# Mutating a minibinder against an actinomycete arsenate reductase

The target was an arsenate reductase from Actinomycetes. Its binding site comprised several strands, a short loop and the side of a neighbouring helix.

Target sequence: MATDATPPWGPESCSLPTGEQPARVAEFDRLFADSVLRSARLSATRLDLVLPSAAEATARDLADREAGCCSFFTFDFAGAGTDVVMSISVPQAQVEVLDALTDRVDAVLAGRAPS

Starting minibinder, 67 residues: PPLTEEEARRLFEEYVEEAGVDVSEEEMERIVELSVRGYNDGRVRVPPLDEDGAKFLFERALEEIRQ

Modelled complex:
């Protein structure tokens, strides 16, 4: 199956060189597929994800690199016992970007594996 | 199937007792309402709705109330 989809937060809103954007999207997809346990879309501009603590270092590294490239994202992390909560926020103008990210997380949580 | 307020209240009362979380009766009623709406609308996803899922659902509603 072809997987050549351009994410909405990619080339239009990000200073990352075009050749690196597909690899960055794949890193987010891999993080979600491997690690996301629960989610809450708290508002149009905020999405919270629960990850196991083992995934925290990977998630923080990716968030730092993404924030350096795409300044509209804000990432926060809060410990929660054996888990971590990763909070992803965007300005109102970027709600559609967060919608797309939410859809990717929702697909993972629906329990379907890509074939 | 949809989460009911009775089911949510039972889960949250168990969590609060186990974790020693201090919430008022008024806060509990608001948490139940927000949580049931968020769960049934798909805004909060906790598969499955076990003890850890109930904790997450509760805490997200509590944060919203105490903003």
């Amino acid at each position: 199956m072809a997987t050549d989809a351009t994410p909405p937060w990619g080339p239009e809103s990000c200073s990352l060189p075009t050749g690196e954007q597909p690899a960055r999207v794949a890193e987010f997809d891999r993080l979600f597929a491997d690690s996301v346990l629960r989610s809450a879309r708290l508002s149009a501009t905020r999405l919270d994800l629960v990850l196991p603590s083992a995934a925290e270092a990977t998630a923080r590294d990716l968030a730092d690199r993404e924030a350096g490239c795409c300044s509209f994202f804000t990432f926060d992390f809060a410990g929660a016992g054996t888990d971590v909560v990763m909070s992803i926020s965007v300005p109102q103008a970027q709600v559609e970007v967060l919608d797309a990210l939410t859809d990717r997380v929702d697909a993972v949580l629906a329990g379907r594996a890509p074939s | 199937p949809p989460l009911t307020e009775e089911e949510a209240r039972r889960l949250f009362e168990e969590y609060v007792e186990e974790a020693g979380v201090d919430v008022s009766e008024e806060e509990m009623e608001r948490i139940v309402e927000l949580s049931v709406r968020g769960y049934n609308d798909g805004r909060v996803r906790v598969p499955p709705l076990d003890e850890d899922g109930a904790k997450f659902l509760f805490e997200r509603a509590l944060e919203e109330i105490r903003q």

All structures and binding effects described here were computed rather than measured, and may be mistaken.

In the starting model, the binder's loop from Arg43 to Pro47 made backbone hydrogen bonds with target Ser39 and Arg41 and reached Asp106 and Leu109 on the target helix. The binder's third helix presented Phe56, Arg60 and Glu63 to the target's strands.

## 1. E63W

Judged against the running best, here the starting design, the E63W variant's predicted hold on the target was far looser. Binder Glu63, in the third helix, had formed a salt bridge with target Arg46 while lying near the like charge of target Asp48. With tryptophan, the complex could not be modelled reliably, so lost charge and added bulk remained only possible causes. The mutation was dropped.

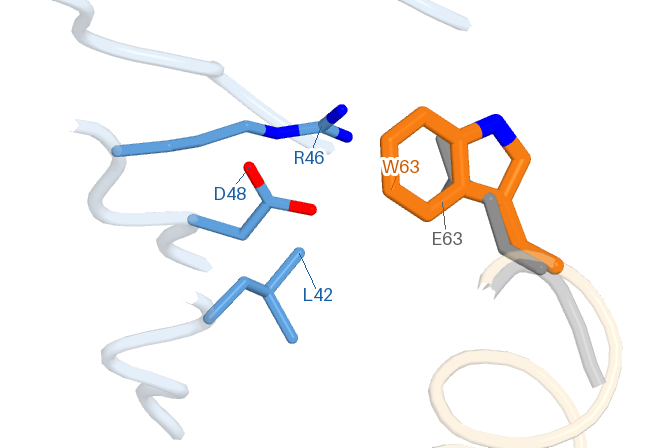
E63W laid onto the earlier pose, with the old side chain gray, the new one orange, and target Leu42, Arg46 and Asp48 blue. Only one of the repeated predictions is pictured each time, with dashes for its possible hydrogen bonds; the description keeps to bonds found in a majority of the models.

## 2. P47L

When P47L was introduced into the binder, predicted binding improved. Pro47, in the binder's loop, had rested against target Leu109. Leucine kept that contact, reached target Asp106 and formed a backbone hydrogen bond with target Ser39, plausibly using the amide hydrogen that proline lacks.

The pose shifted: binder Arg45 left target Ser39, replaced binder Arg43 as the backbone partner of target Arg41, and gained a salt bridge to target Asp103. This variant became the running best.

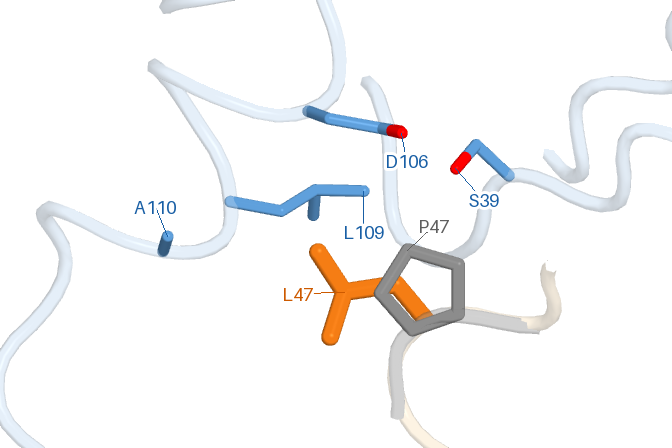
P47L with target Ser39, Asp106, Leu109 and Ala110, the old binder laid onto the new pose.

## 3. L47I

In summary, L47I was a neutral change in predicted binding. Isoleucine reproduced leucine's backbone bond to target Ser39 and its packing against target Asp106 and Leu109, suggesting that the branching of the side chain mattered little. The running best kept Leu47.

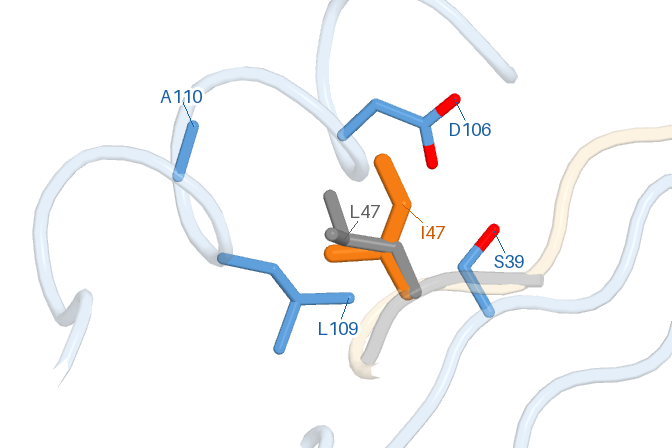
L47I beside target Ser39, Asp106, Leu109 and Ala110.

## 4. R45H, L47Q and G53W

The binder was changed by R45H, L47Q and G53W, and what followed for predicted binding was impairment. In a shifted pose, binder His45 lacked arginine's salt bridges but hydrogen-bonded to target Ser39 and Asp106. Binder Gln47 gave up leucine's contacts and only grazed target Leu37. Trp53, in the binder's third helix, found no lasting partner where glycine had brushed target Arg38. This step alone could not apportion the loss, and the combination was discarded.

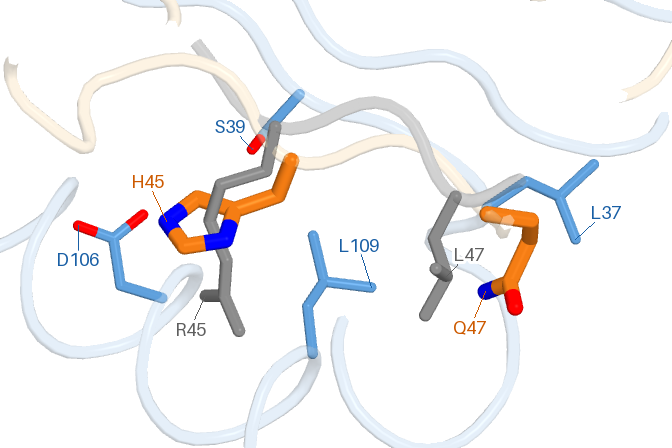
R45H and L47Q with target Leu37, Ser39, Asp106 and Leu109, the old binder laid onto the new pose.

## 5. L49D

Against the running best, the L49D variant's modelled hold was looser. Leu49, in the binder's loop, had only skimmed target Arg38, and aspartate made no steady contact despite its complementary charge. The pose moved, breaking the backbone bonds from binder Arg45 and Leu47 to target Arg41 and Ser39. Leucine may therefore have helped indirectly, by shaping the loop, and it was retained.

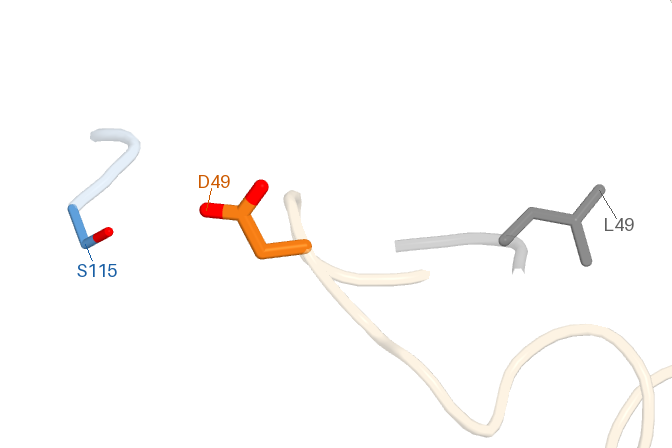
L49D with target Ser115, the old binder laid onto the new pose.

## 6. P1Q, V44I and G53A

When P1Q, V44I and G53A were introduced together, predicted binding weakened greatly. Local packing actually grew: Ile44 in the binder's loop settled against target Ala40 and Leu42, and binder Ala53 against target Arg38, where the old residues had made only glancing contacts. The binder's first residue stayed out of the interface.

However, the pose shifted, and binder Arg45 and Leu47 again lost their backbone bonds to target Arg41 and Ser39. That may have outweighed the packing, but no single mutation could be blamed. None was kept.

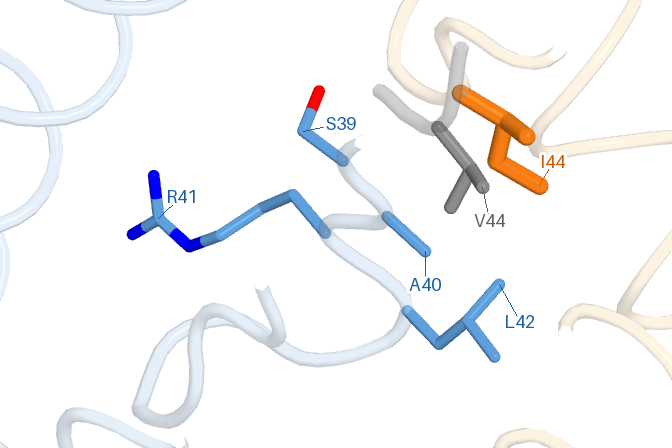
V44I with target Ser39, Ala40, Arg41 and Leu42, the old binder laid onto the new pose.

## 7. R45H

R45H on its own amounted to a predicted improvement. Binder Arg45 had formed salt bridges with target Asp103 and Asp106, but sat close to the positive charge of target Arg41. The smaller, largely neutral histidine hydrogen-bonded to target Asp106, lay against target Leu109 and paired its backbone with target Ser39. Relief of repulsion and a closer fit probably contributed.

As the pose shifted, binder Arg43 regained its backbone bond to target Arg41 and binder Leu34 met target Leu42, while binder Leu47 lost its contacts with target Ser39, Asp106 and Leu109. R45H joined the running best, and the loss in step 4 now pointed to L47Q, G53W or both.

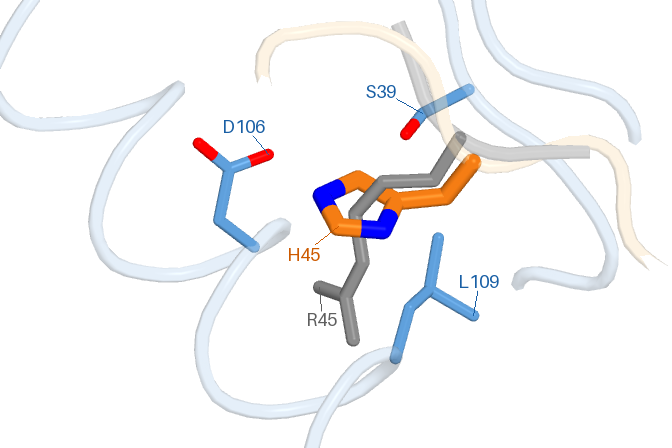
R45H with target Ser39, Asp106 and Leu109, the old binder laid onto the new pose.

## 8. P1N, V32I and G38A

The binder received P1N, V32I and G38A, and an enhancement of predicted binding followed. Binder positions 1 and 32 had no steady target contact before or after. Ala38, in the binder's second helix, lightly touched target Arg41 as well as Leu42, which glycine had already grazed. These contacts hardly explained the gain. Alanine might have steadied the helix, but no mutation was tested alone, and all three were carried forward.

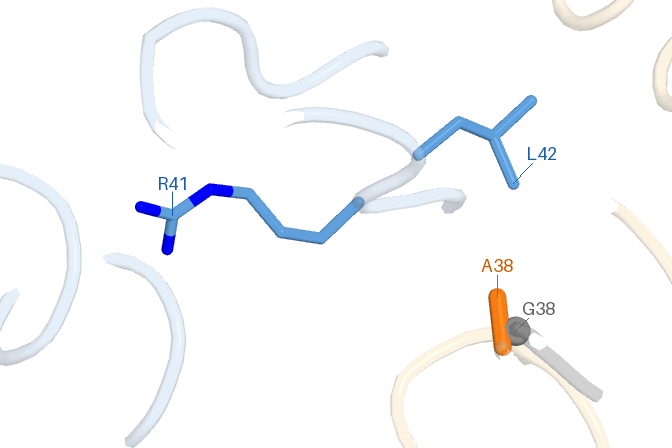
G38A beside target Arg41 and Leu42.

## 9. K55R

Judged against the running best, the K55R variant's computed hold was neither firmer nor looser. Lys55, in the binder's third helix, had no regular partner, and arginine merely brushed target Ala80, while binder Arg43 lost its packing against target Thr102. A swap that preserved charge at the rim apparently mattered little, and Lys55 stayed.

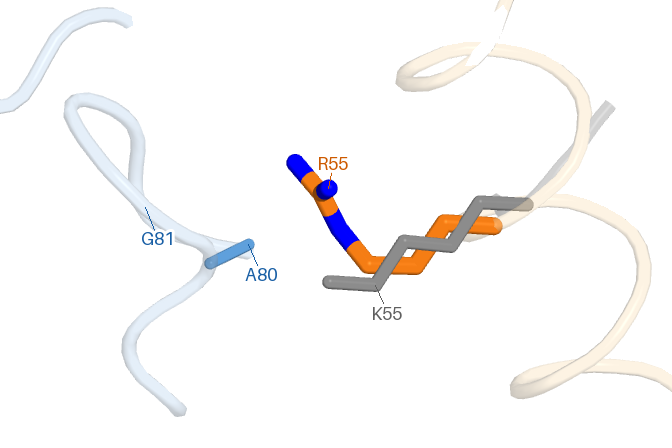
K55R near target Ala80 and Gly81.

## 10. R43N

With R43N introduced, predicted binding stayed about the same. Arg43, in the binder's loop, had leaned on target Arg41 and Thr102 and formed salt bridges with target Asp103 and Asp106. Asparagine kept only the backbone bond to target Arg41. The salt bridges thus seemed dispensable, as often happens when water competes for surface charges. The running best was unchanged.

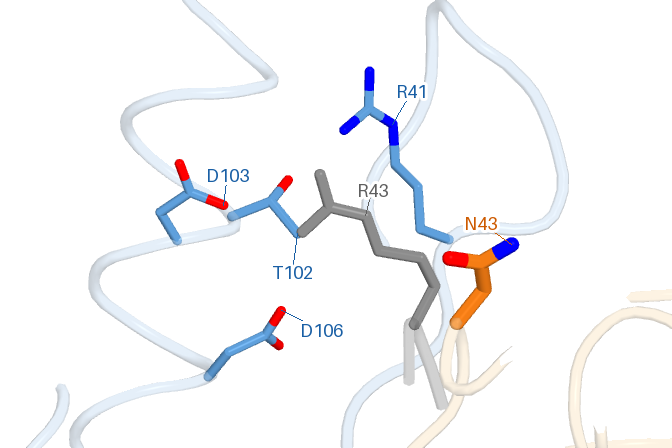
R43N with target Arg41, Thr102, Asp103 and Asp106.

## 11. H45L

The prediction for H45L was a large setback. Leucine preserved the loop's backbone bond to target Ser39 and its packing against target Asp106 and Leu109, but its side chain could not hydrogen-bond to Asp106. Binder Arg43 also lost its salt bridges, although step 10 had suggested that these were worth little. The likelier cost was covering a carboxylate with hydrocarbon while removing its polar partner. The binder kept His45.

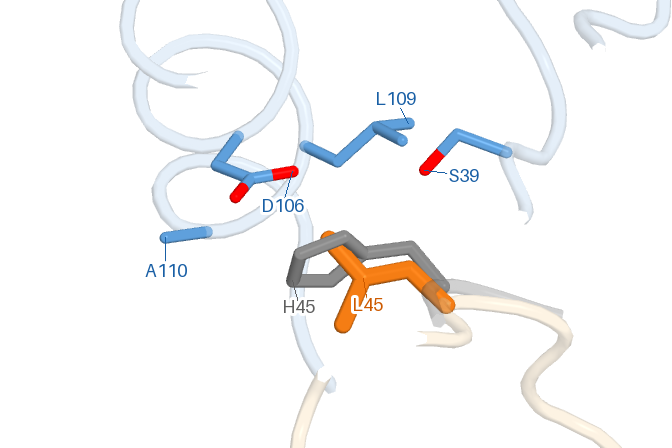
H45L against target Ser39, Asp106, Leu109 and Ala110.

## 12. V46D

The binder was changed by V46D, and predicted binding was impaired. The backbone of binder Val46 had hydrogen-bonded to target Arg38. Aspartate lost that bond and formed no salt bridge in return, only skirting target Leu37, Arg38 and Leu109. A charge was probably ill suited to a spot near these leucines. Fresh packing of binder Leu47 and Pro48 against target Arg38 did not compensate, and valine remained.

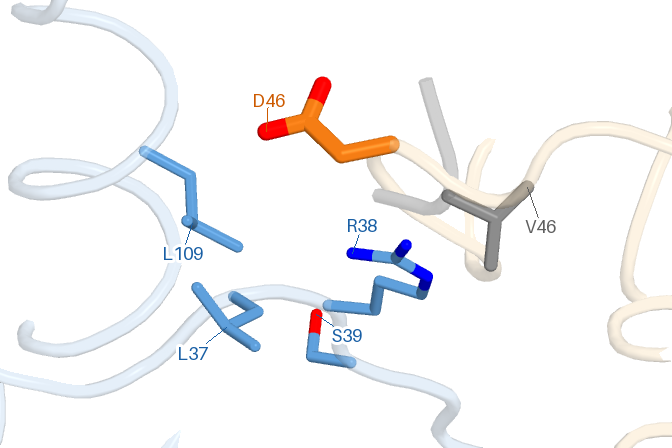
V46D among target Leu37, Arg38, Ser39 and Leu109.

## 13. R43G

Compared with the running best, the R43G variant's predicted hold was far looser. Like asparagine in step 10, glycine kept the backbone bond to target Arg41 and shed arginine's packing and salt bridges, so the contacts did not explain the different outcomes. Glycine may have made the loop more flexible and costlier to order against the target. The mutation was rejected.

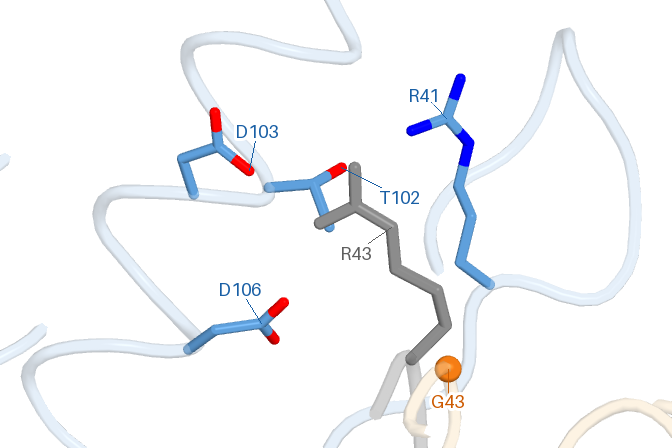
R43G with target Arg41, Thr102, Asp103 and Asp106.

## 14. D52W

When D52W was introduced, computed binding weakened sharply. Asp52, early in the binder's third helix, had made only slight contact with target Arg38, and the variant yielded no dependable model of the complex. Aspartate might have stabilized the start of the helix or complemented the nearby positive charge, or tryptophan might have been too large. Aspartate was retained.

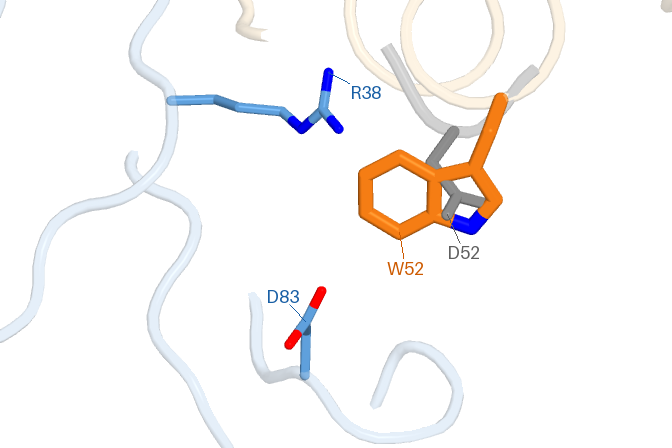
D52W laid onto the earlier pose, with target Arg38 and Asp83.

## 15. F56I

In sum, F56I was a large predicted setback. From the binder's third helix, Phe56 had covered a patch formed by target Arg38, Ser39, Ala40, Asp48, Val50 and Val85. Isoleucine reached only Ala40, and as the pose shifted, binder Leu34 parted from target Leu42. The shorter, branched side chain seemed unable to replace a broad ring lying across the strands. Phenylalanine stayed.

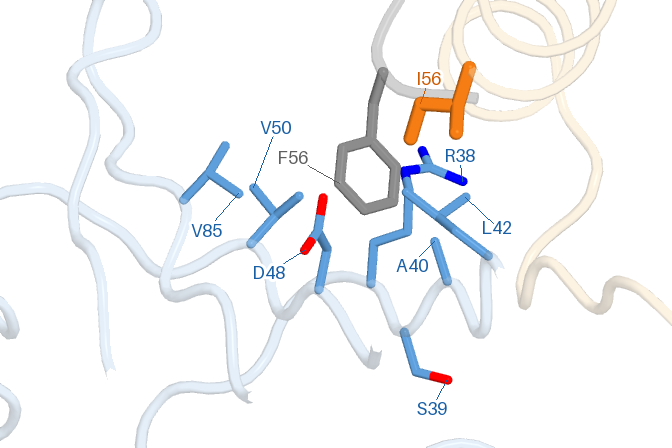
F56I with target Arg38, Ser39, Ala40, Leu42, Asp48, Val50 and Val85.

## 16. E64V

The binder was changed by E64V, with no net effect on predicted binding. Glu64, late in the binder's third helix, had touched target Ser43 and formed a salt bridge with target Arg46. Valine nestled against target Leu42 and Ser43, while binder Glu63 took over the salt bridge, which plausibly balanced the exchange. The mutation was not adopted.

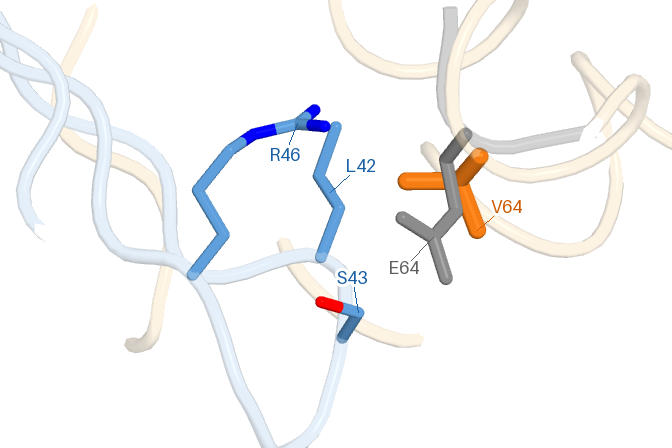
E64V beside target Leu42, Ser43 and Arg46.

## The final design and what the target wants

The best design overall was that of step 8, carrying P1N, V32I, G38A, R45H and P47L. It was predicted to bind far better than the starting design, and its interface was modelled with confidence.

Final sequence: NPLTEEEARRLFEEYVEEAGVDVSEEEMERIIELSVRAYNDGRVHVLPLDEDGAKFLFERALEEIRQ

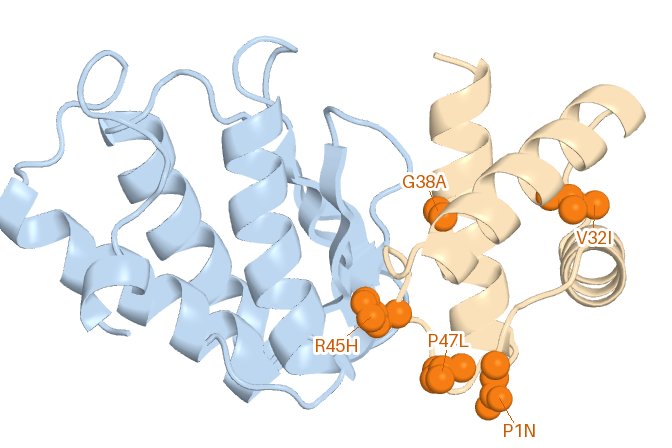
The whole final complex, with the target pale blue, the binder pale orange and the side chains that differ from the start as orange spheres.

The predictions favored a binder loop whose backbone paired with target Arg41 and Ser39 through positions 43 and 45, and hydrogen-bonded to target Arg38 through positions 46 and 48. At binder position 45 they preferred histidine, which both covered target Leu109 and gave target Asp106 a polar partner. Binder position 43 accepted arginine or asparagine. At position 47, leucine outdid proline and isoleucine matched leucine, although these were compared before the loop took its final pose.

In the binder's third helix, the models favored an aromatic ring at position 56, spanning the patch around target Ala40, Val50 and Val85. Binder Arg60 paired with target Asp48 but was never varied, and a glutamate at binder position 63 or 64 could serve target Arg46.

The predictions argued against glycine at binder position 43, a purely hydrophobic side chain at 45, aspartate at 46 or 49, a smaller branched residue at 56, and tryptophan in place of the acids at 52 or 63.